The problem at this site is to cover nonpolar side chains on a largely helical surface while accommodating the backbone polar groups and charged residues among them. The target is a BON domain-containing protein from Candidatus Chisholmbacteria, and the binder is a nanobody. All structures and binding effects here are predicted from modelled interfaces, not measured.

Target sequence: MNGNSATPAQKANEQYRQIITDMLQELNQVLDDHVVVKIARGVPGLTVADTGQVEAIEGDPQAVVQGVVDQFVGLSNKVVVKTLQPLLRQCPWIKVPGVS

Starting nanobody: QVQLVESGGGLAQAGGSLRLSCAASGRTSGIISMAWFRQPPGKEREFVAAGYRSDGSTYYADSVKGRFTISRDNAKNTVYLQMNSLKPEDTAVYYCAALVRSERNPDKLSVYWGQGTQVTVSS

Backbone model:
Amino acid sequence: MNGNSATPAQKANEQYRQIITDMLQELNQVLDDHVVVKIARGVPGLTVADTGQVEAIEGDPQAVVQGVVDQFVGLSNKVVVKTLQPLLRQCPWIKVPGVS
Amino acid sequence: QVQLVESGGGLAQAGGSLRLSCAASGRTSGIISMAWFRQPPGKEREFVAAGYRSDGSTYYADSVKGRFTISRDNAKNTVYLQMNSLKPEDTAVYYCAALVRSERNPDKLSVYWGQGTQVTVSS
Repeated sequence: MNGNSATPAQKANEQYRQIITDMLQELNQVLDDHVVVKIARGVPGLTVADTGQVEAIEGDPQAVVQGVVDQFVGLSNKVVVKTLQPLLRQCPWIKVPGVS
Repeated sequence: QVQLVESGGGLAQAGGSLRLSCAASGRTSGIISMAWFRQPPGKEREFVAAGYRSDGSTYYADSVKGRFTISRDNAKNTVYLQMNSLKPEDTAVYYCAALVRSERNPDKLSVYWGQGTQVTVSS
């Protein structure tokens, strides 16, 4: 793309950061304040601001998205599926434990 | 509305075992799931194991699969974490968490945490 300073890898990383940010925002609609950020910060390779904005992803972004899903499945796999349905469609590699 | 009390933490040697308990009291009929998280020194809370009330299914973090087993006694509203083949990397404060349905709005959920119990695994 002419005039674009971001590489394809940087743009992909930005897209994954936004997908995870959107996931945390959706979960925050149904869970208590700050619990979403606290749990998300347990995901290796993920850096999350107090606001819920994802600031960085280190390592394989698809594996980090899977890590986010796994953390919140710890509370409820049904809440994860119900709350994140449209975003999970953008992530077809994701496995939700305990849901076929 | 829900109180969680963990017990069973302590000191173990690598290869040893511990059994954690978490007793729930208060408005326990709204509990959807109970889980164990842990907070290693200098790190944030990470998922360990979960059990769902609806279908009895269980899930484990990859780092504990085959070594840890979550179980529950529904009559006592208590969940357990049997921790076998302990490693120094398992050293953390272990927190019990409960996901609870709101009485007034069933689409709102609260997470309740216990006070935590320290597990220390020496080599």

Numbering runs sequentially along each chain, without an antibody scheme. Mutations are always in the nanobody, and the residues they contact are the target's. Each candidate is built on and compared with the baseline, the best design so far.

The first candidate takes tyrosine 52 and tyrosine 59 in CDR2, and leucine 99 in CDR3, to phenylalanine. Tyr52 hydrogen-bonds to the backbone of Val73 and Asn77, Tyr59 hydrogen-bonds to Asn77, and Leu99 rests on Leu75. The prediction: probably a worse binder. All three rings pack against the target, but the tyrosine hydrogen bonds disappear and the nanobody's Val111 leaves Leu75. Either loss could contribute.

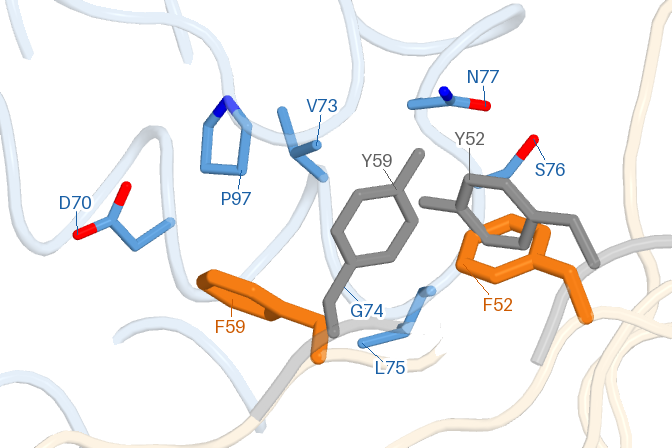
Tyrosines 52 and 59 to phenylalanine near target Asp70, Val73 and Asn77, with old side chains gray, new ones orange and target residues blue. In every panel, a dashed line is a polar contact in that particular model; the description keeps to bonds found in a majority of the models.

Leucine 109 to phenylalanine alters a CDR3 residue that lies against Val79 and forms a backbone-to-backbone hydrogen bond with Val30. What this does, in the model, is boost binding, and Phe109 joins the baseline. Its partners are unchanged, so the larger ring may simply fill this nonpolar spot better.

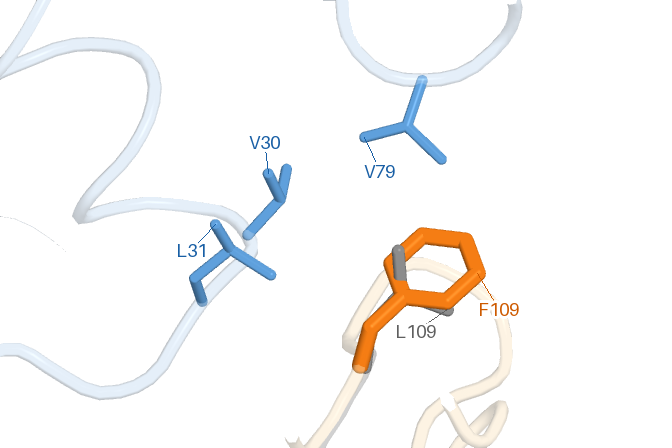
Leucine 109 to phenylalanine beside target Val30, Leu31 and Val79.

Arginine 104 to serine, at a CDR3 position with no stable contact, is paired with phenylalanine 109 to leucine, at the Val79 contact. The change seems to hurt predicted binding. Ser104 stays free, Leu109 keeps the same partners, and the nanobody's Lys108 gains a hydrogen bond to the Asn28 backbone. Giving up the ring is the likely cost.

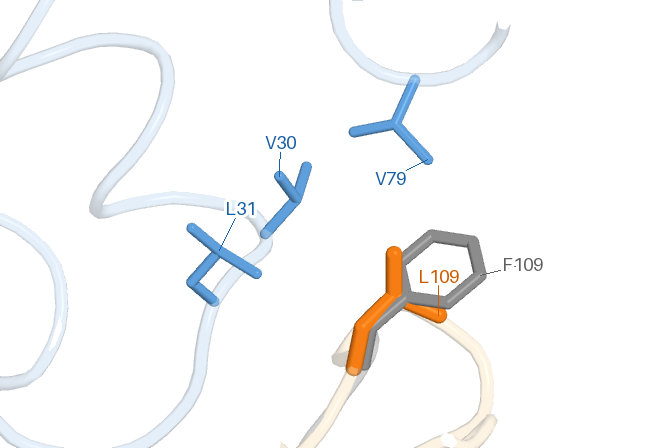
Phenylalanine 109 to leucine beside target Val30, Leu31 and Val79.

Aspartate 107 to glycine removes a CDR3 side chain that only grazes Val30. In simulations, this variant is predicted to bind about as favorably as the baseline, and it is not adopted. Gly107 also just brushes Val30, and the nanobody's Ser54 loses a hydrogen bond to Lys78. The aspartate appears to contribute little.

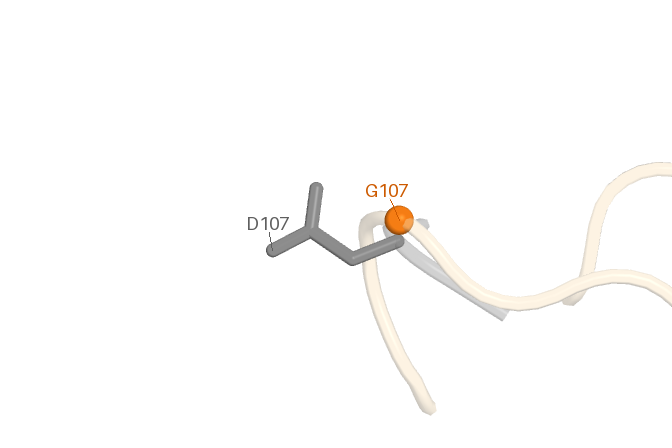
Aspartate 107 to glycine, with no target residue close enough to draw.

Another candidate combines tyrosine 59 to valine, aspartate 107 to threonine and phenylalanine 109 to arginine. Tyr59 now hydrogen-bonds to Asp70 and covers Val73 and Pro97, Asp107 skims Val30, and Phe109 meets Val79. The prediction: probably a much worse binder. No reliable pose emerges, so contacts cannot explain it, though losing two rings and putting a charge by Val79 are plausible costs.

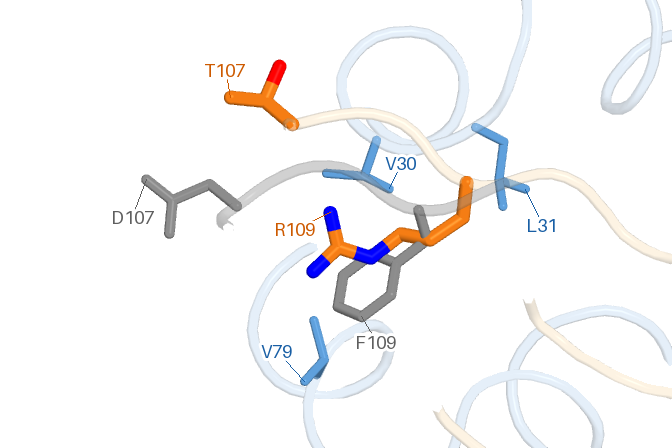
Phenylalanine 109 to arginine and aspartate 107 to threonine, with target Val30, Leu31 and Val79.

Alanine 50 to arginine in CDR2 comes with leucine 99 and phenylalanine 109 to asparagine. The old residues sit against Gly74, Leu75 and Val79, respectively. The computed effect is to reduce binding sharply. The model finds no convincing placement, perhaps because arginine crowds Gly74 or because three nonpolar contacts turn polar at once.

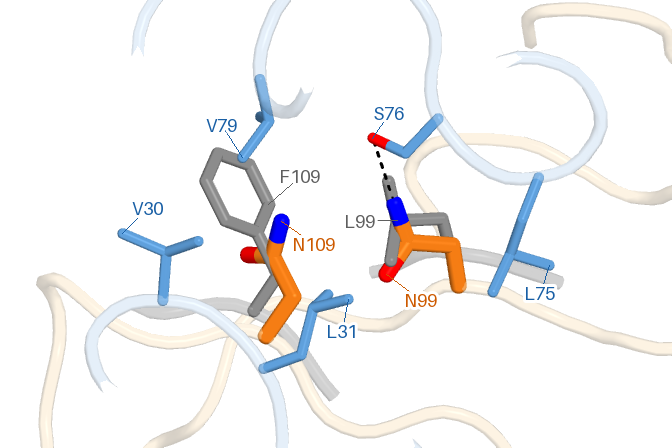
Phenylalanine 109 and leucine 99 to asparagine, with target Val30, Leu75 and Val79.

Serine 54 to glutamate and tyrosine 59 to tryptophan replace CDR2 residues that hydrogen-bond to Lys78 and Asp70, respectively. The pair seems to do little to predicted binding and is set aside. Trp59 keeps the Asp70 bond and extends to Lys95 and Val96, while Glu54 hardly reaches Lys78. A gain and a loss may cancel.

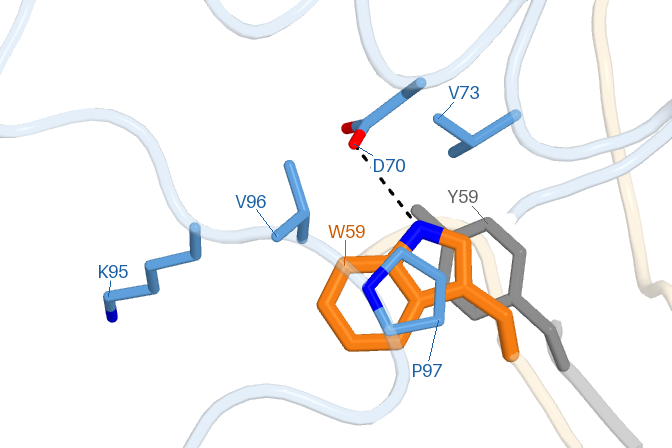
Tyrosine 59 to tryptophan among target Asp70, Val73, Lys95, Val96 and Pro97.

Serine 33 to alanine removes a CDR1 hydroxyl bonded to the Leu75 backbone, while phenylalanine 109 to leucine shrinks the side chain on Val79. In simulations, this variant is expected to bind far less favorably than the baseline and has no dependable pose. The earlier candidate with Leu109 loses less, which suggests that the Ser33 hydrogen bond matters.

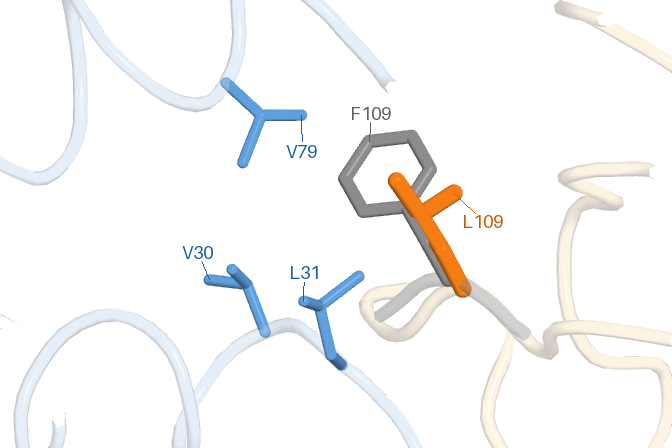
Phenylalanine 109 to leucine near target Val30, Leu31 and Val79.

Alanine 50 to valine, tyrosine 52 to phenylalanine and leucine 99 to isoleucine alter the contacts with Gly74, the Val73 backbone and Leu75, respectively. The prediction: probably a weaker binder. The packing partners remain, but Phe52 cannot hydrogen-bond to Val73. That may be the cost, although the two branched side chains could also fit poorly.

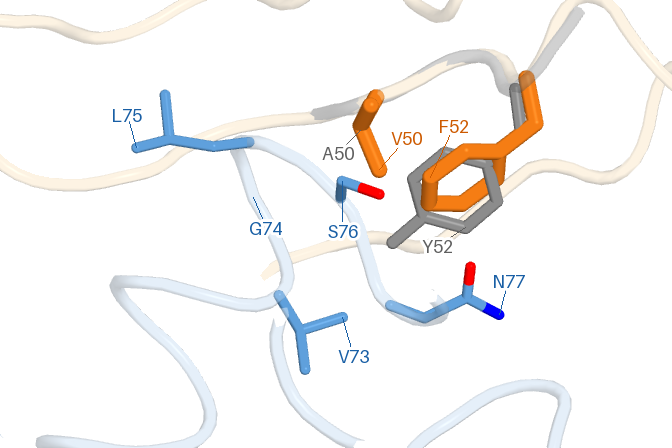
Tyrosine 52 to phenylalanine and alanine 50 to valine along target Val73 to Asn77.

Arginine 101 to proline, at a CDR3 position with no lasting contact, accompanies aspartate 107 to glycine, at the edge of Val30. The modelled effect is to boost binding, and both enter the baseline. Neither new residue holds a contact, but the nanobody's Ser102 and Asn105 gain hydrogen bonds to Asp32. Since Gly107 alone is neutral, proline may be reshaping the loop, possibly with the glycine's help.

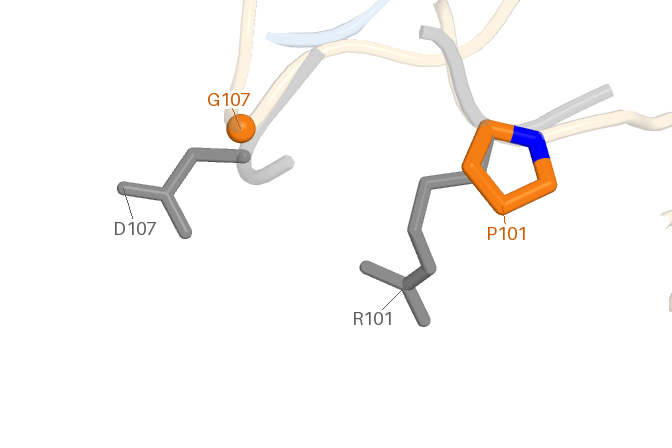
Aspartate 107 to glycine and arginine 101 to proline, with no target residue near enough to draw.

Tyrosine 52 to methionine, leucine 99 to glycine and phenylalanine 109 to isoleucine change the residues on the Val73 backbone, Leu75 and Val79, respectively. The change seems to hurt predicted binding badly. Met52 touches Gly74 and Asn77 without the hydrogen bond, Gly99 scarcely meets Leu75, and Ile109 lies on Leu31 instead of Val79. Several supports probably weaken together.

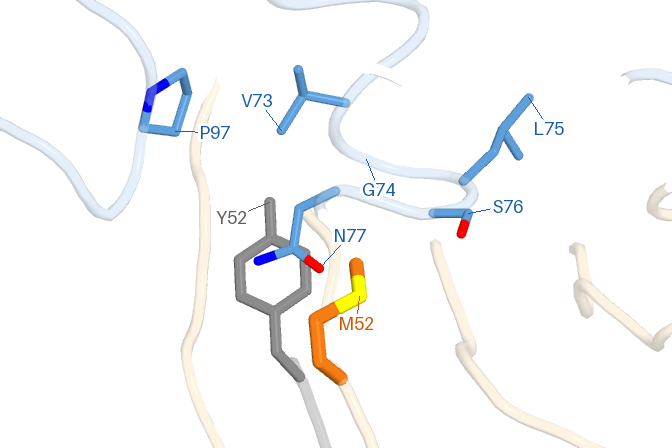
Tyrosine 52 to methionine beside target Val73, Gly74 and Asn77.

Tyrosine 52 to serine, on its own, replaces a residue that bonds to the Val73 backbone and packs against Ser76 and Asn77. In simulations, this variant is predicted to bind less favorably than the baseline. Ser52 makes no steady contact, so a hydroxyl is apparently of little use without the ring's reach.

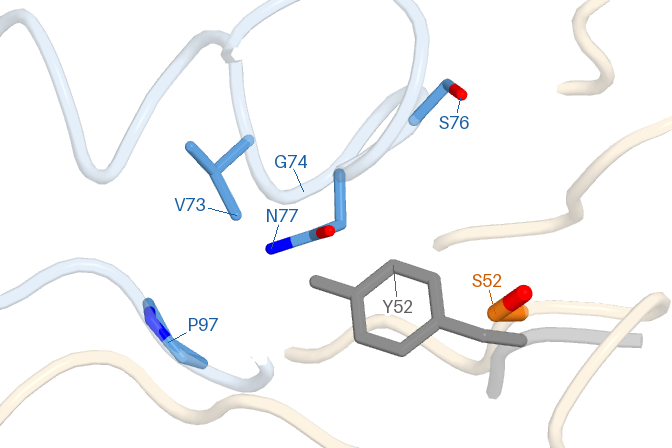
Tyrosine 52 to serine near target Val73, Ser76 and Asn77.

Serine 33 to alanine and phenylalanine 109 to leucine return on the newer baseline, where the old residues still engage the Leu75 backbone and Val79. The prediction: probably a much worse binder. Ala33 only brushes Leu75, and Leu109 keeps its backbone bonds but trades Val79 for Leu31. The missing hydroxyl and the missing ring probably both count.

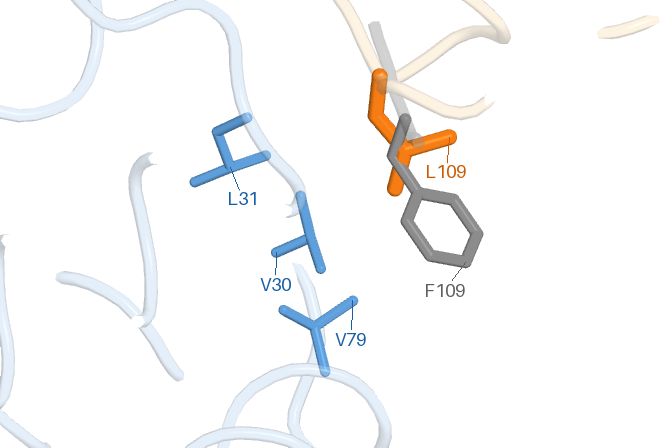
Phenylalanine 109 to leucine with target Val30, Leu31 and Val79.

Tyrosine 52 to glutamine puts a flexible amide at the contact with Val73, Ser76 and Asn77. What this does, by computation, is reduce binding. Gln52 only skims these residues, suggesting that polarity cannot substitute for a rigid ring holding its hydroxyl in place.

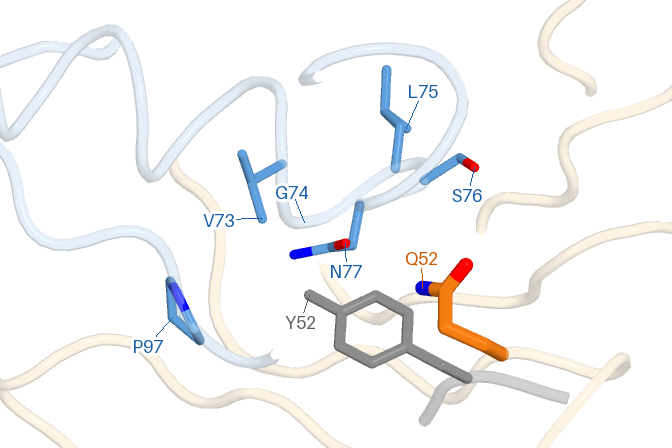
Tyrosine 52 to glutamine along target Val73 to Asn77.

Tyrosine 59 to phenylalanine comes with leucine 99 to serine and, also in CDR3, asparagine 105 to serine. Tyr59 hydrogen-bonds to Asp70, Leu99 rests on Leu75, and Asn105 hydrogen-bonds to Asp32. The change seems to help predicted binding, and all three are carried forward. Phe59 still packs against Asp70, Val73 and Pro97, while Ser99 bonds to the Leu75 backbone. The hydrogen bonds to Asp70 and Asp32 go, but the nanobody's Phe109 now also packs against Val30, Leu31 and Leu75. A smaller residue 99 may let that ring settle in, though no mutation is tested alone.

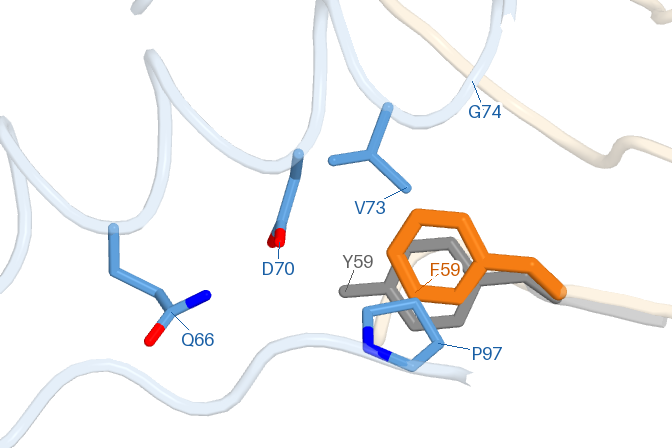
Tyrosine 59 to phenylalanine beside target Asp70, Val73 and Pro97.

Tyrosine 52 to phenylalanine drops the hydroxyl bonded to Val73, and valine 111 to phenylalanine enlarges a CDR3 residue on Leu75. In simulations, this variant is predicted to bind far less favorably than the baseline. With no trustworthy pose, the cause is uncertain, but crowding at Leu75 may compound the lost hydrogen bond.

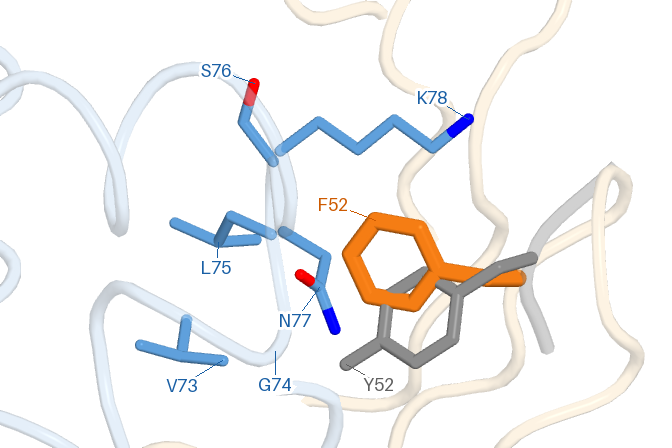
Tyrosine 52 to phenylalanine along target Val73 to Lys78.

Phenylalanine 109 to tyrosine adds a hydroxyl to a ring surrounded by Val30, Leu31, Leu75, Ser76, Val79 and Val80. The prediction: probably a worse binder. Tyr109 keeps the Val30 backbone bond but packs only against Val79, as if this mostly nonpolar pocket cannot accommodate the hydroxyl.

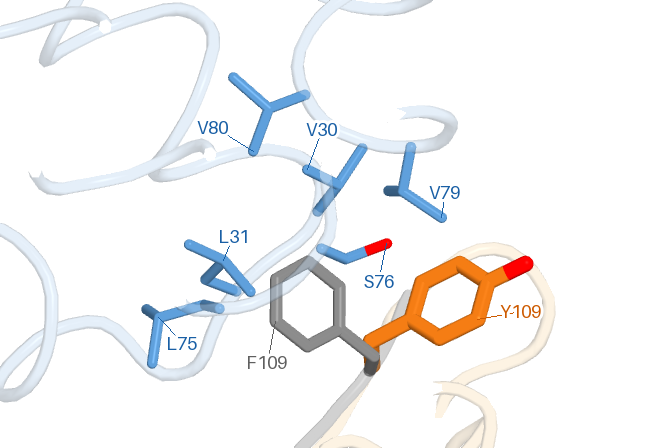
Phenylalanine 109 to tyrosine among target Val30, Leu31, Leu75, Ser76, Val79 and Val80.

The best design overall carries Phe59, Ser99, Pro101, Ser105, Gly107 and Phe109. It is predicted to bind far better than the starting nanobody, with a confidently modelled interface.

Final sequence: QVQLVESGGGLAQAGGSLRLSCAASGRTSGIISMAWFRQPPGKEREFVAAGYRSDGSTFYADSVKGRFTISRDNAKNTVYLQMNSLKPEDTAVYYCAASVPSERSPGKFSVYWGQGTQVTVSS

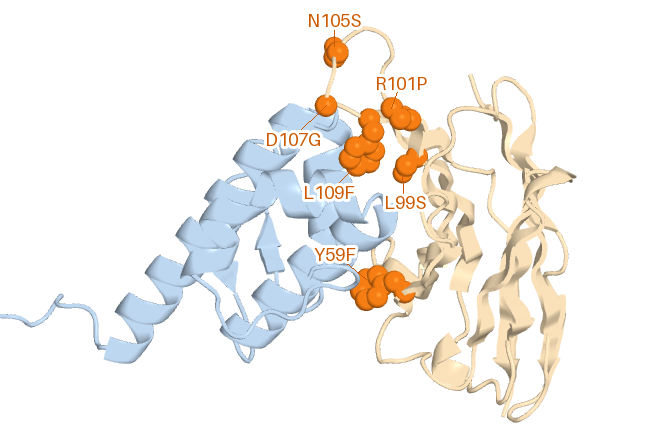
The final complex, with the target pale blue, the nanobody pale orange and side chains that differ from the start as orange spheres.

For this target, the predictions favor phenylalanine at binder position 109, filling the pocket around target Val30, Leu75 and Val79, and tyrosine at 52, reaching the Val73 backbone. Target Leu75 is central: the nanobody's Ser33 and Ser99 hydrogen-bond to its backbone, while Phe37, Val111 and Trp113 pack against it. Binder position 59 appears to suit an aromatic ring, with the hydroxyl optional, and Pro101 with Gly107 seems to suit CDR3. The predictions argue against smaller or more polar residues at 109 and against any tested replacement of Tyr52. On evidence from combined mutations only, they also discourage removing the Ser33 hydroxyl or adding bulk at 50 or 111.